Interviewer: The target has a single tryptophan, set in a helix among leucine, valine and alanine side chains. What protein is this, and how do we know what a binder does there?

Designer: It is an excisionase family DNA binding protein from Bosea, possibly just one domain, and the binder is a nanobody. None of these designs has been made or tested, so every structure and binding effect is a prediction.

Interviewer: The target sequence is: MSVKPKTSSANDGRLAYSPEEAARITGVSRAFLYLEMQRGKLTSIKIGRRRLIRRSDLLAWVGEADHAA

The starting nanobody, our first baseline, is: QVQLQESGGGLVQAGGSLTLSCAVSGLTFSTSTMGWFRQAPGKEREFVAAIAPDPRYTYYTDSVKGRFTISRDNAKNTVFLQMNSLKPEDTAVYYCAAVRILLVSEVNSAERYRYWGQGTQVTVSS

Predicted structure:
Amino acid sequence: MSVKPKTSSANDGRLAYSPEEAARITGVSRAFLYLEMQRGKLTSIKIGRRRLIRRSDLLAWVGEADHAA
Amino acid sequence: QVQLQESGGGLVQAGGSLTLSCAVSGLTFSTSTMGWFRQAPGKEREFVAAIAPDPRYTYYTDSVKGRFTISRDNAKNTVFLQMNSLKPEDTAVYYCAAVRILLVSEVNSAERYRYWGQGTQVTVSS
């Protein structure tokens, strides 16, 4: 009940994240995140010139990585 | 196939220091989040500290902030917990834990960690 991590909650009401934000809320390096997007494991979208990761796609990626053998 | 093995526990006087180590095999260590949890007799397992794959991201329960430091050495597949200014209430079995990816908001949730070590006893006497 009283235990809290140093960083704020990832459930911040956001529908999408930049790659930098997504890396921060999962604690992975930006390089690893981009590699996962390149491999097609992490779904991202482009809106104009910006690459974004929908919250639903980020959560799906987290769940799939948890099951990787 | 994934093994986590803690070491470095023991008996120490209040105010003393210990360094715990956890060696990891069978897992891609450099991309995994590592955590330390502890369990005192008659109490539930509680979060102590965690370190993300990017080692700039470290997390501590409030009662250990400023006294404990978590670190990792990816070349040795090892996570460390440096414990300074130890208190009798730090007495517990300390467990190393790992998970491939989690949301950092869940870093203190034991149920998110897939792999666990056997534990090492830390006893702090008055």

Numbering runs sequentially along each chain. What does Asn108→Glu, in the binder's CDR3, do?

Designer: Predicted binding is essentially unchanged, so the baseline stays. Asn108 rests on target Val3 and hydrogen-bonds to its backbone, while Glu makes no lasting contact. Binder Phe47 also leaves Val3, and binder Arg100 gains a hydrogen bond to the backbone of target Ala65. The target's N-terminal tail seems to contribute little.

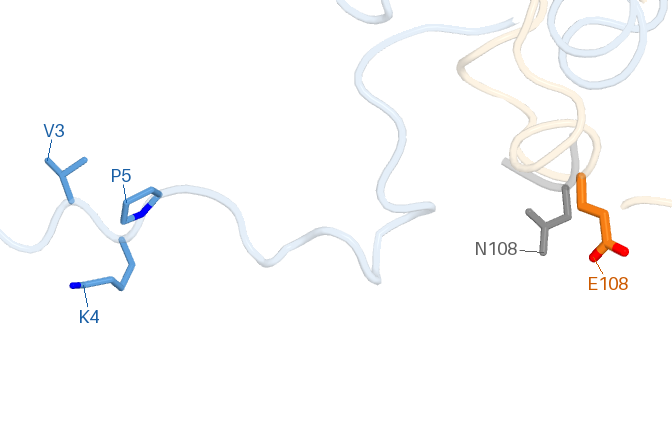
Asn108→Glu near target Val3, Lys4 and Pro5, with the old side chain gray, the new one orange and the target's residues blue. Only one of the repeated predictions is pictured each time, with dashes for its possible hydrogen bonds; only those that persist from model to model count as bonds in the text.

Interviewer: What about Asp54→Trp in CDR2?

Designer: Computed binding goes down. The backbone hydrogen bond from position 54 to target Gly27 survives, but neighboring binder Pro53 loses its packing against target Val28. The large ring adds no contact and may disturb how the loop sits.

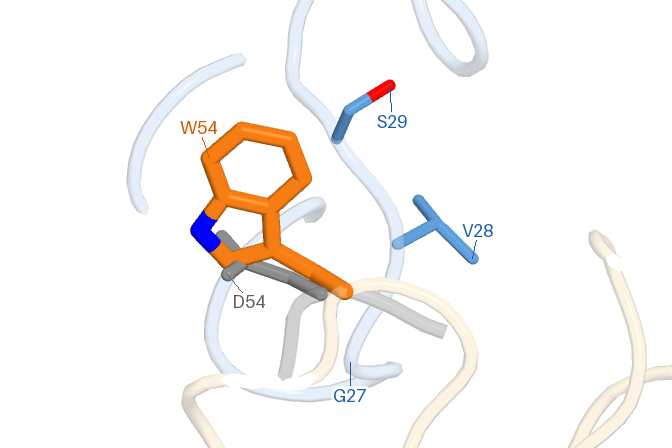
Asp54→Trp beside target Gly27, Val28 and Ser29.

Interviewer: And Asp54→Leu?

Designer: This mutant is expected to be a weaker binder. Where Asp bonds to target Gly27 through its backbone, the Leu mutant has no reliable placement to inspect. Taken with Trp, it suggests that bulky hydrophobic side chains suit this position poorly.

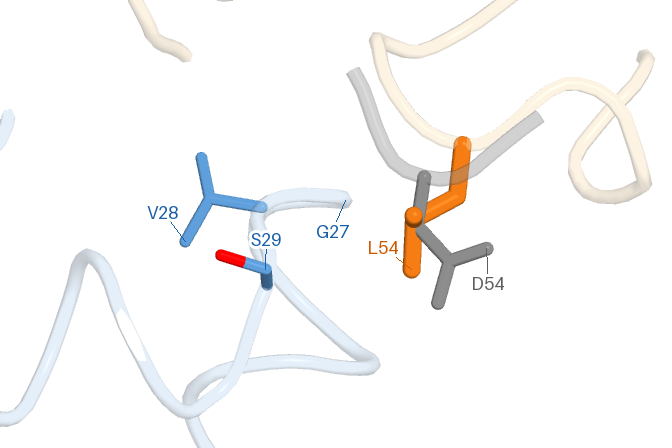
Asp54→Leu beside target Gly27, Val28 and Ser29.

Interviewer: How does the combination of Thr31→Ile in CDR1, Tyr57→Lys and Tyr59→Ile in CDR2, and Arg100→Ile in CDR3 fare?

Designer: It is predicted to weaken binding. Ile31 still lies against target Phe32, and binder position 59 has no stable contact either way. Lys57 keeps target Arg24 but loses Gly27, and puts like charges together. Ile100 trades arginine's packing and backbone hydrogen bond at target Ala68 for nonpolar contact with Ala65 and Ala69. Binder Ile101 and Tyr115 also gain packing, on target Val28 and Ala69 respectively. The lost interactions may outweigh these gains, but no single mutation can be blamed.

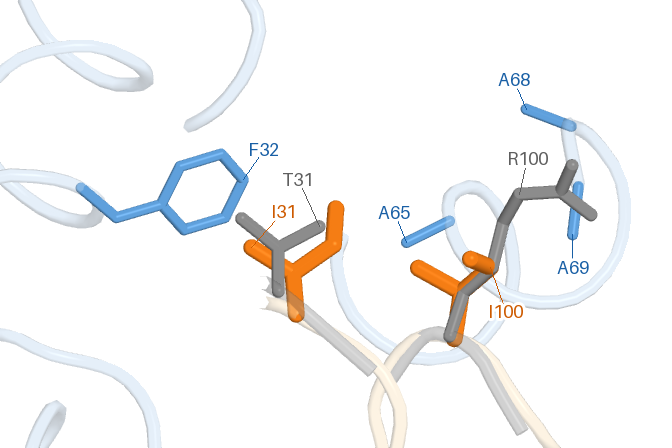
Arg100→Ile and Thr31→Ile with target Phe32, Ala65, Ala68 and Ala69.

Interviewer: What happens with Thr58→Gln in CDR2, plus Leu102→Met, Ser105→Lys and Asn108→Trp in CDR3?

Designer: Computed binding stays about level. Binder positions 58 and 105 have no settled contact before or after, and Met102 only grazes target Ile25, Thr26 and Val62, as Leu does. Trp108 gives up target Val3, as does binder Phe47, again suggesting that the tail is dispensable.

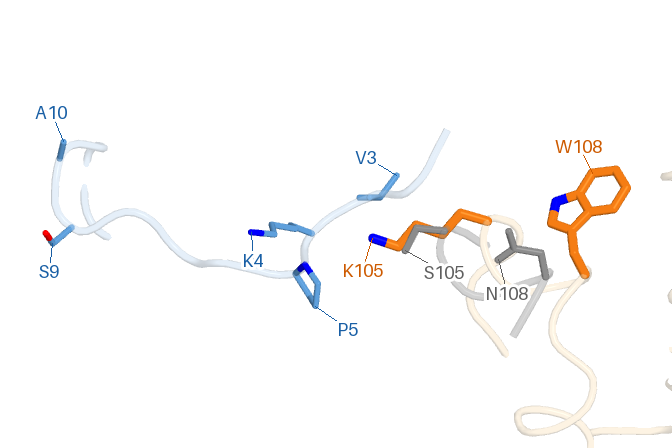
Asn108→Trp and Ser105→Lys with target Val3, Lys4, Pro5, Ser9 and Ala10.

Interviewer: And Ala52→Leu, in CDR2?

Designer: The modelled interface deteriorates. Ala52 sits snugly against target Gly27, whereas Leu only brushes it. The binder also loses Asp54's backbone bond to Gly27, Pro53's packing on Val28 and Phe47's on Val3. Glycine has no side chain and allows a close approach, so the larger leucine probably props the loops apart.

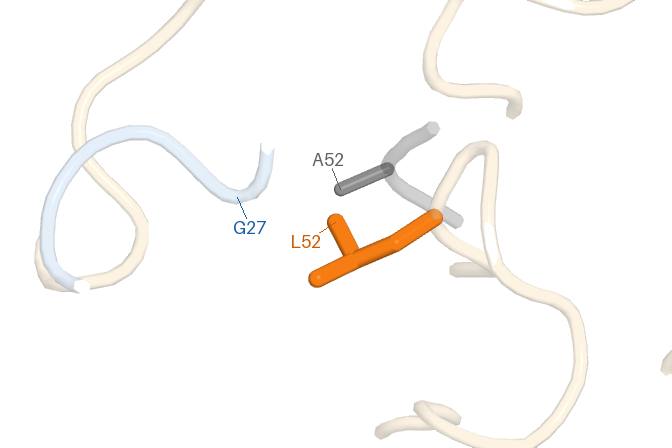
Ala52→Leu beside target Gly27.

Interviewer: What comes of Thr31→Gly, Pro53→Leu, Tyr57→Asp and Tyr59→Asp together?

Designer: Predicted binding is sharply reduced, and the complex has no dependable arrangement. In the baseline, Thr31 meets target Phe32, Pro53 covers Gly27 and Val28, and Tyr57 lies on Arg24 and Gly27, while binder Tyr59 has no stable contact. Removing packing surface and proline's rigidity could undo this patch, though the effects cannot be separated.

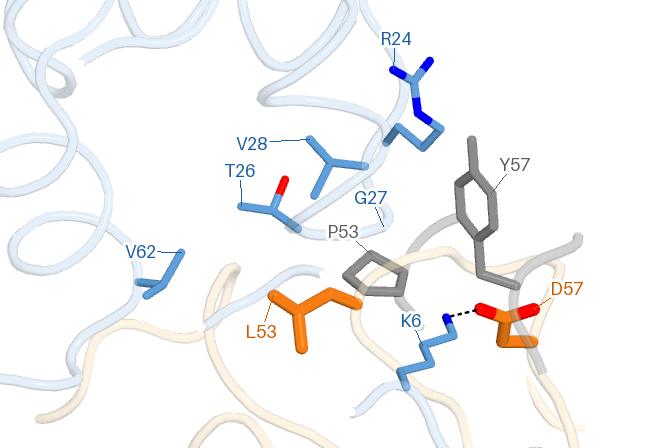
Pro53→Leu and Tyr57→Asp with target Lys6, Arg24, Thr26, Gly27, Val28 and Val62.

Interviewer: What does Leu102→Ile do in CDR3?

Designer: Computed binding goes up, and this mutant becomes the baseline. The contacts don't explain it: both residues just skim target Ile25, Thr26 and Val62, and binder Phe47 and Asn108 stop packing on target Val3. Isoleucine branches closer to the backbone and might steady the loop, but that is conjecture.

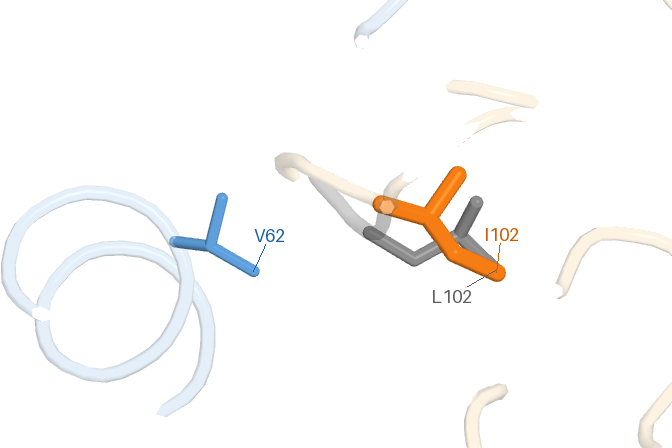
Leu102→Ile near target Val62.

Interviewer: And Tyr115→Trp, at the end of CDR3?

Designer: Predicted binding is about the same, so Tyr stays. It has only a glancing contact with target Asp66, and Trp has no persistent one. The larger ring apparently finds nothing to cover.

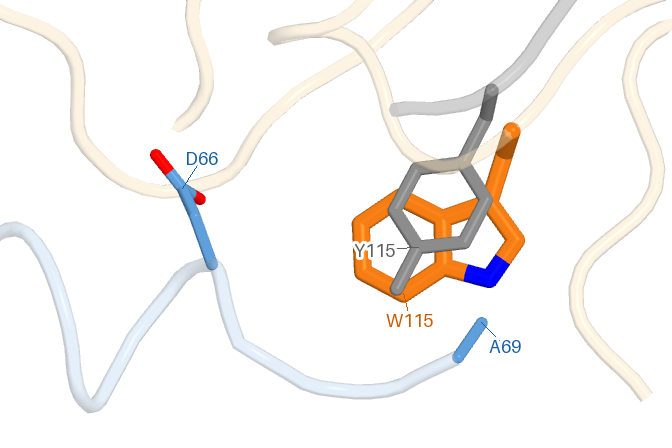
Tyr115→Trp near target Asp66 and Ala69.

Interviewer: How about Ile101→Leu, also in CDR3?

Designer: That is predicted to strengthen binding, and it joins Ile102 in the baseline. Ile101 packs against target Thr26, Trp61, Val62 and Ala65. Leu lets go of Thr26 but keeps the rest, and binder Tyr57 picks up packing on target Arg24. The two side chains are the same size, so leucine's shape probably fits the hydrophobic helix face around Trp61 better.

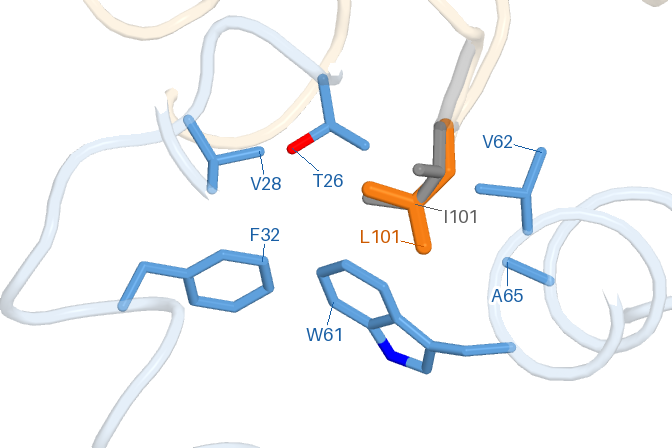
Ile101→Leu among target Thr26, Val28, Phe32, Trp61, Val62 and Ala65.

Interviewer: What does Tyr115→Leu do on this baseline?

Designer: The mutant is expected to be a weaker binder. Tyr115 here lightly touches target Ala68, and Leu makes no regular contact. Binder Arg114 actually gains packing and a salt bridge with target Asp66, so the contacts give no clear reason for the decline.

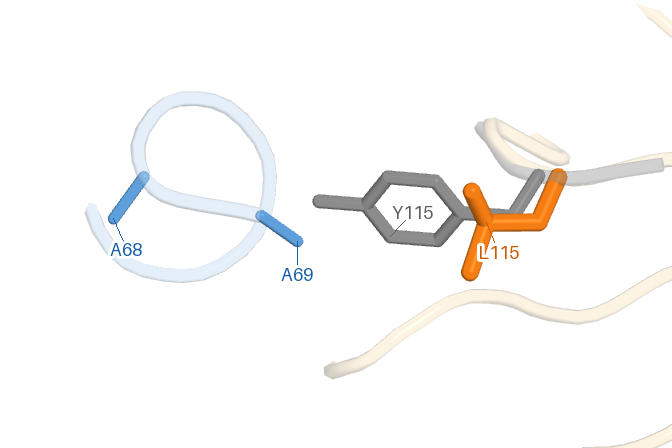
Tyr115→Leu near target Ala68 and Ala69.

Interviewer: What about Pro53→Val and Asp54→Gln in CDR2, with Leu103→Pro and Ser105→Arg in CDR3?

Designer: Computed binding goes down steeply, leaving no trustworthy docking. In the baseline, Pro53 rests on target Val28, Asp54 bonds to the Gly27 backbone and Leu103 packs against target Leu59, while Ser105 has no stable partner. Moving proline out of one contact loop and into another could reshape both, although no mutation is isolated.

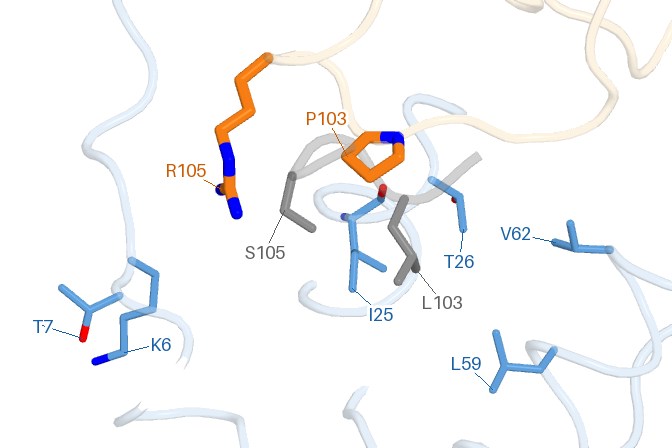
Leu103→Pro and Ser105→Arg with target Lys6, Thr7, Ile25, Thr26, Leu59 and Val62.

Interviewer: And Val99→Ile, Arg100→Tyr, Ser105→Gly and Tyr115→Gly, all in CDR3?

Designer: The modelled interface deteriorates severely, and the binder's position becomes uncertain. Beforehand, Arg100 hydrogen-bonds to the backbone of target Ala69, Val99 and Tyr115 graze target Asp66 and Ala68 respectively, and Ser105 has no lasting contact. The glycines may loosen the loop, and losing arginine may matter too, but the cause is unresolved.

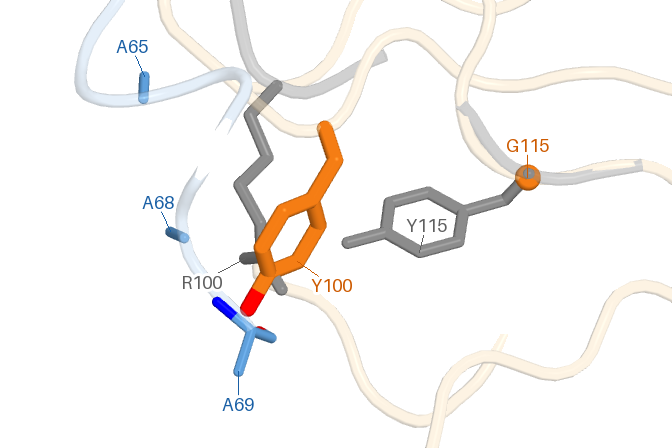
Arg100→Tyr and Tyr115→Gly, with the mutant laid onto the baseline's pose, near target Ala65, Ala68 and Ala69.

Interviewer: How does Asp54→Thr fare with Val104→Leu, Ser105→Gln and Glu106→Tyr in CDR3?

Designer: Predicted binding is improved, and all four are carried into the baseline. Thr54 keeps the backbone bond to target Gly27 and adds a hydrogen bond to that same backbone, something a small polar side chain can offer and leucine cannot. Leu104 preserves valine's backbone bond to target Ile25 and its packing on Ile25 and Thr26, while also reaching Gly27. Gln105 now brushes target Thr7, and position 106 remains without a firm contact.

The binder also shifts, losing Tyr57's packing on target Arg24, along with Arg112's salt bridge and Arg114's backbone hydrogen bond to target Asp66. A closer fit around Gly27 plausibly outweighs those losses, but the credit belongs to the set.

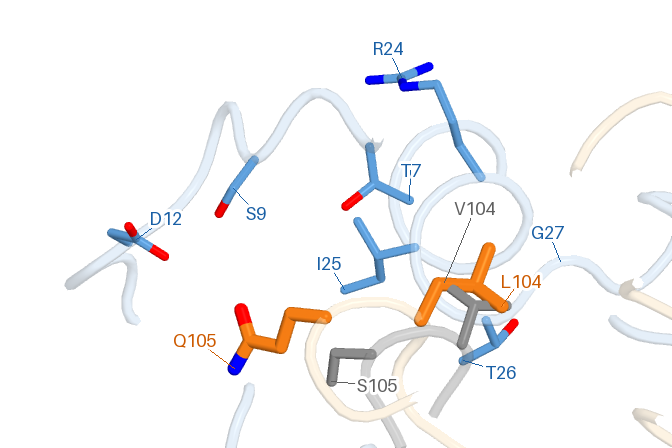
Val104→Leu and Ser105→Gln with target Thr7, Ser9, Asp12, Arg24, Ile25, Thr26 and Gly27.

Interviewer: What does Arg114→Asp, in CDR3, do?

Designer: Computed binding hardly moves, and Arg stays. It leans on target Asp66, whereas Asp makes no stable contact. Since even a charge reversal near an acidic residue is tolerated, this contact looks peripheral.

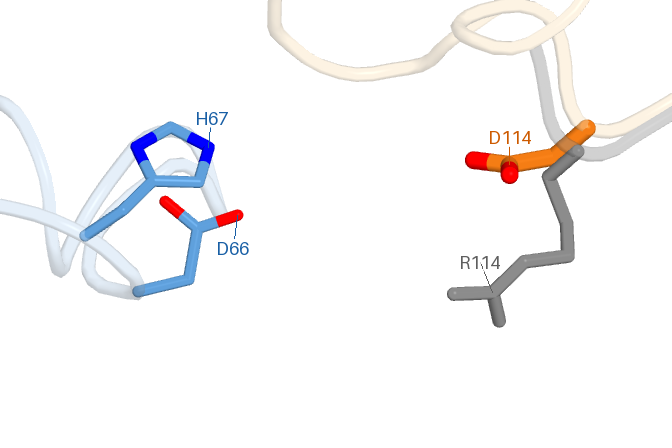
Arg114→Asp near target Asp66 and His67.

Interviewer: And Ser109→Arg, in the same loop?

Designer: Predicted binding is effectively unchanged, so the mutation is not kept. Neither side chain engages the target consistently. The binder shifts, bringing its Phe47 and Tyr59 onto target Val3 and its Asp62 onto target Ser2, but these tail contacts bring no apparent benefit.

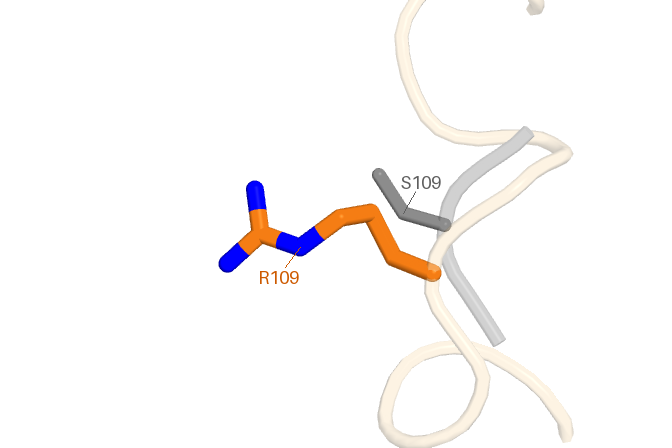
Ser109→Arg, with no target residue close enough to be drawn.

Interviewer: What does Tyr115→Leu do on the baseline as it now stands?

Designer: This time computed binding holds roughly steady, and the baseline stays. Tyr115 now hydrogen-bonds to target Asp66, which Leu cannot do with its side chain. Meanwhile binder Arg100 gains a salt bridge with target Glu36, and binder Leu103 packs against target Glu64, perhaps compensating. The same mutation is predicted to weaken binding on the earlier baseline, so its effect seems to depend on context.

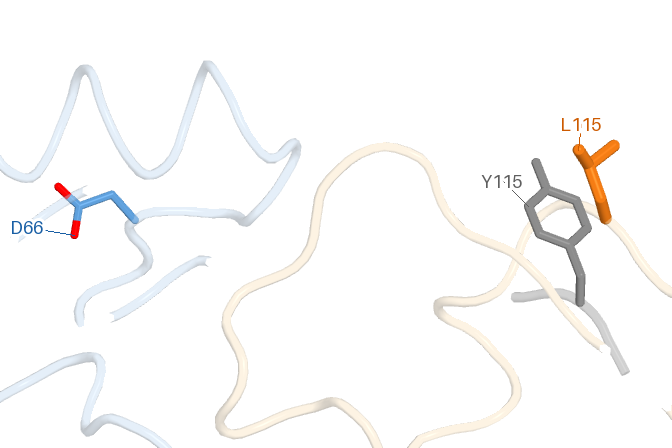
Tyr115→Leu near target Asp66.

Interviewer: Which design comes out best overall?

Designer: The one carrying Asp54→Thr, Ile101→Leu, Leu102→Ile, Val104→Leu, Ser105→Gln and Glu106→Tyr. It is expected to be a much stronger binder than the starting nanobody, and its interface is modelled with confidence.

Its sequence is: QVQLQESGGGLVQAGGSLTLSCAVSGLTFSTSTMGWFRQAPGKEREFVAAIAPTPRYTYYTDSVKGRFTISRDNAKNTVFLQMNSLKPEDTAVYYCAAVRLILLQYVNSAERYRYWGQGTQVTVSS

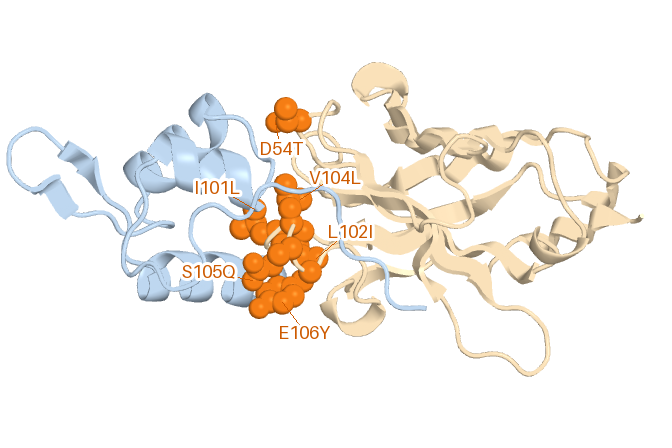
The whole final complex, with the target pale blue, the binder pale orange and the side chains that differ from the start as orange spheres.

Interviewer: So what does this target want from a binder?

Designer: The predictions favor a close fit around the target's Gly27 loop and the helix end just before it. That means a small Ala at binder position 52, Pro53 over Gly27 and Val28, a small polar residue such as Thr at 54, and Tyr57 alongside. Binder Leu104 pairs its backbone with target Ile25, and binder Thr31 rests on target Phe32.

They also favor well-shaped aliphatic side chains on the hydrophobic helix surface: binder Leu101 against target Trp61, Val62 and Ala65, binder Leu103 against target Ile25 and Leu59, and Ile102 between them. At the edge, binder Arg100 forms a salt bridge with target Asp66, although its contribution is never isolated. Binder positions 108, 109 and 114 look tolerant, and contacts with the target's N-terminal tail seem to earn little.

The predictions argue against extra bulk at binder position 52 and large hydrophobic residues at 54. More tentatively, since the evidence comes from combined mutations, they discourage replacing Pro53, Tyr57 or Arg100, or putting new prolines or glycines into CDR3.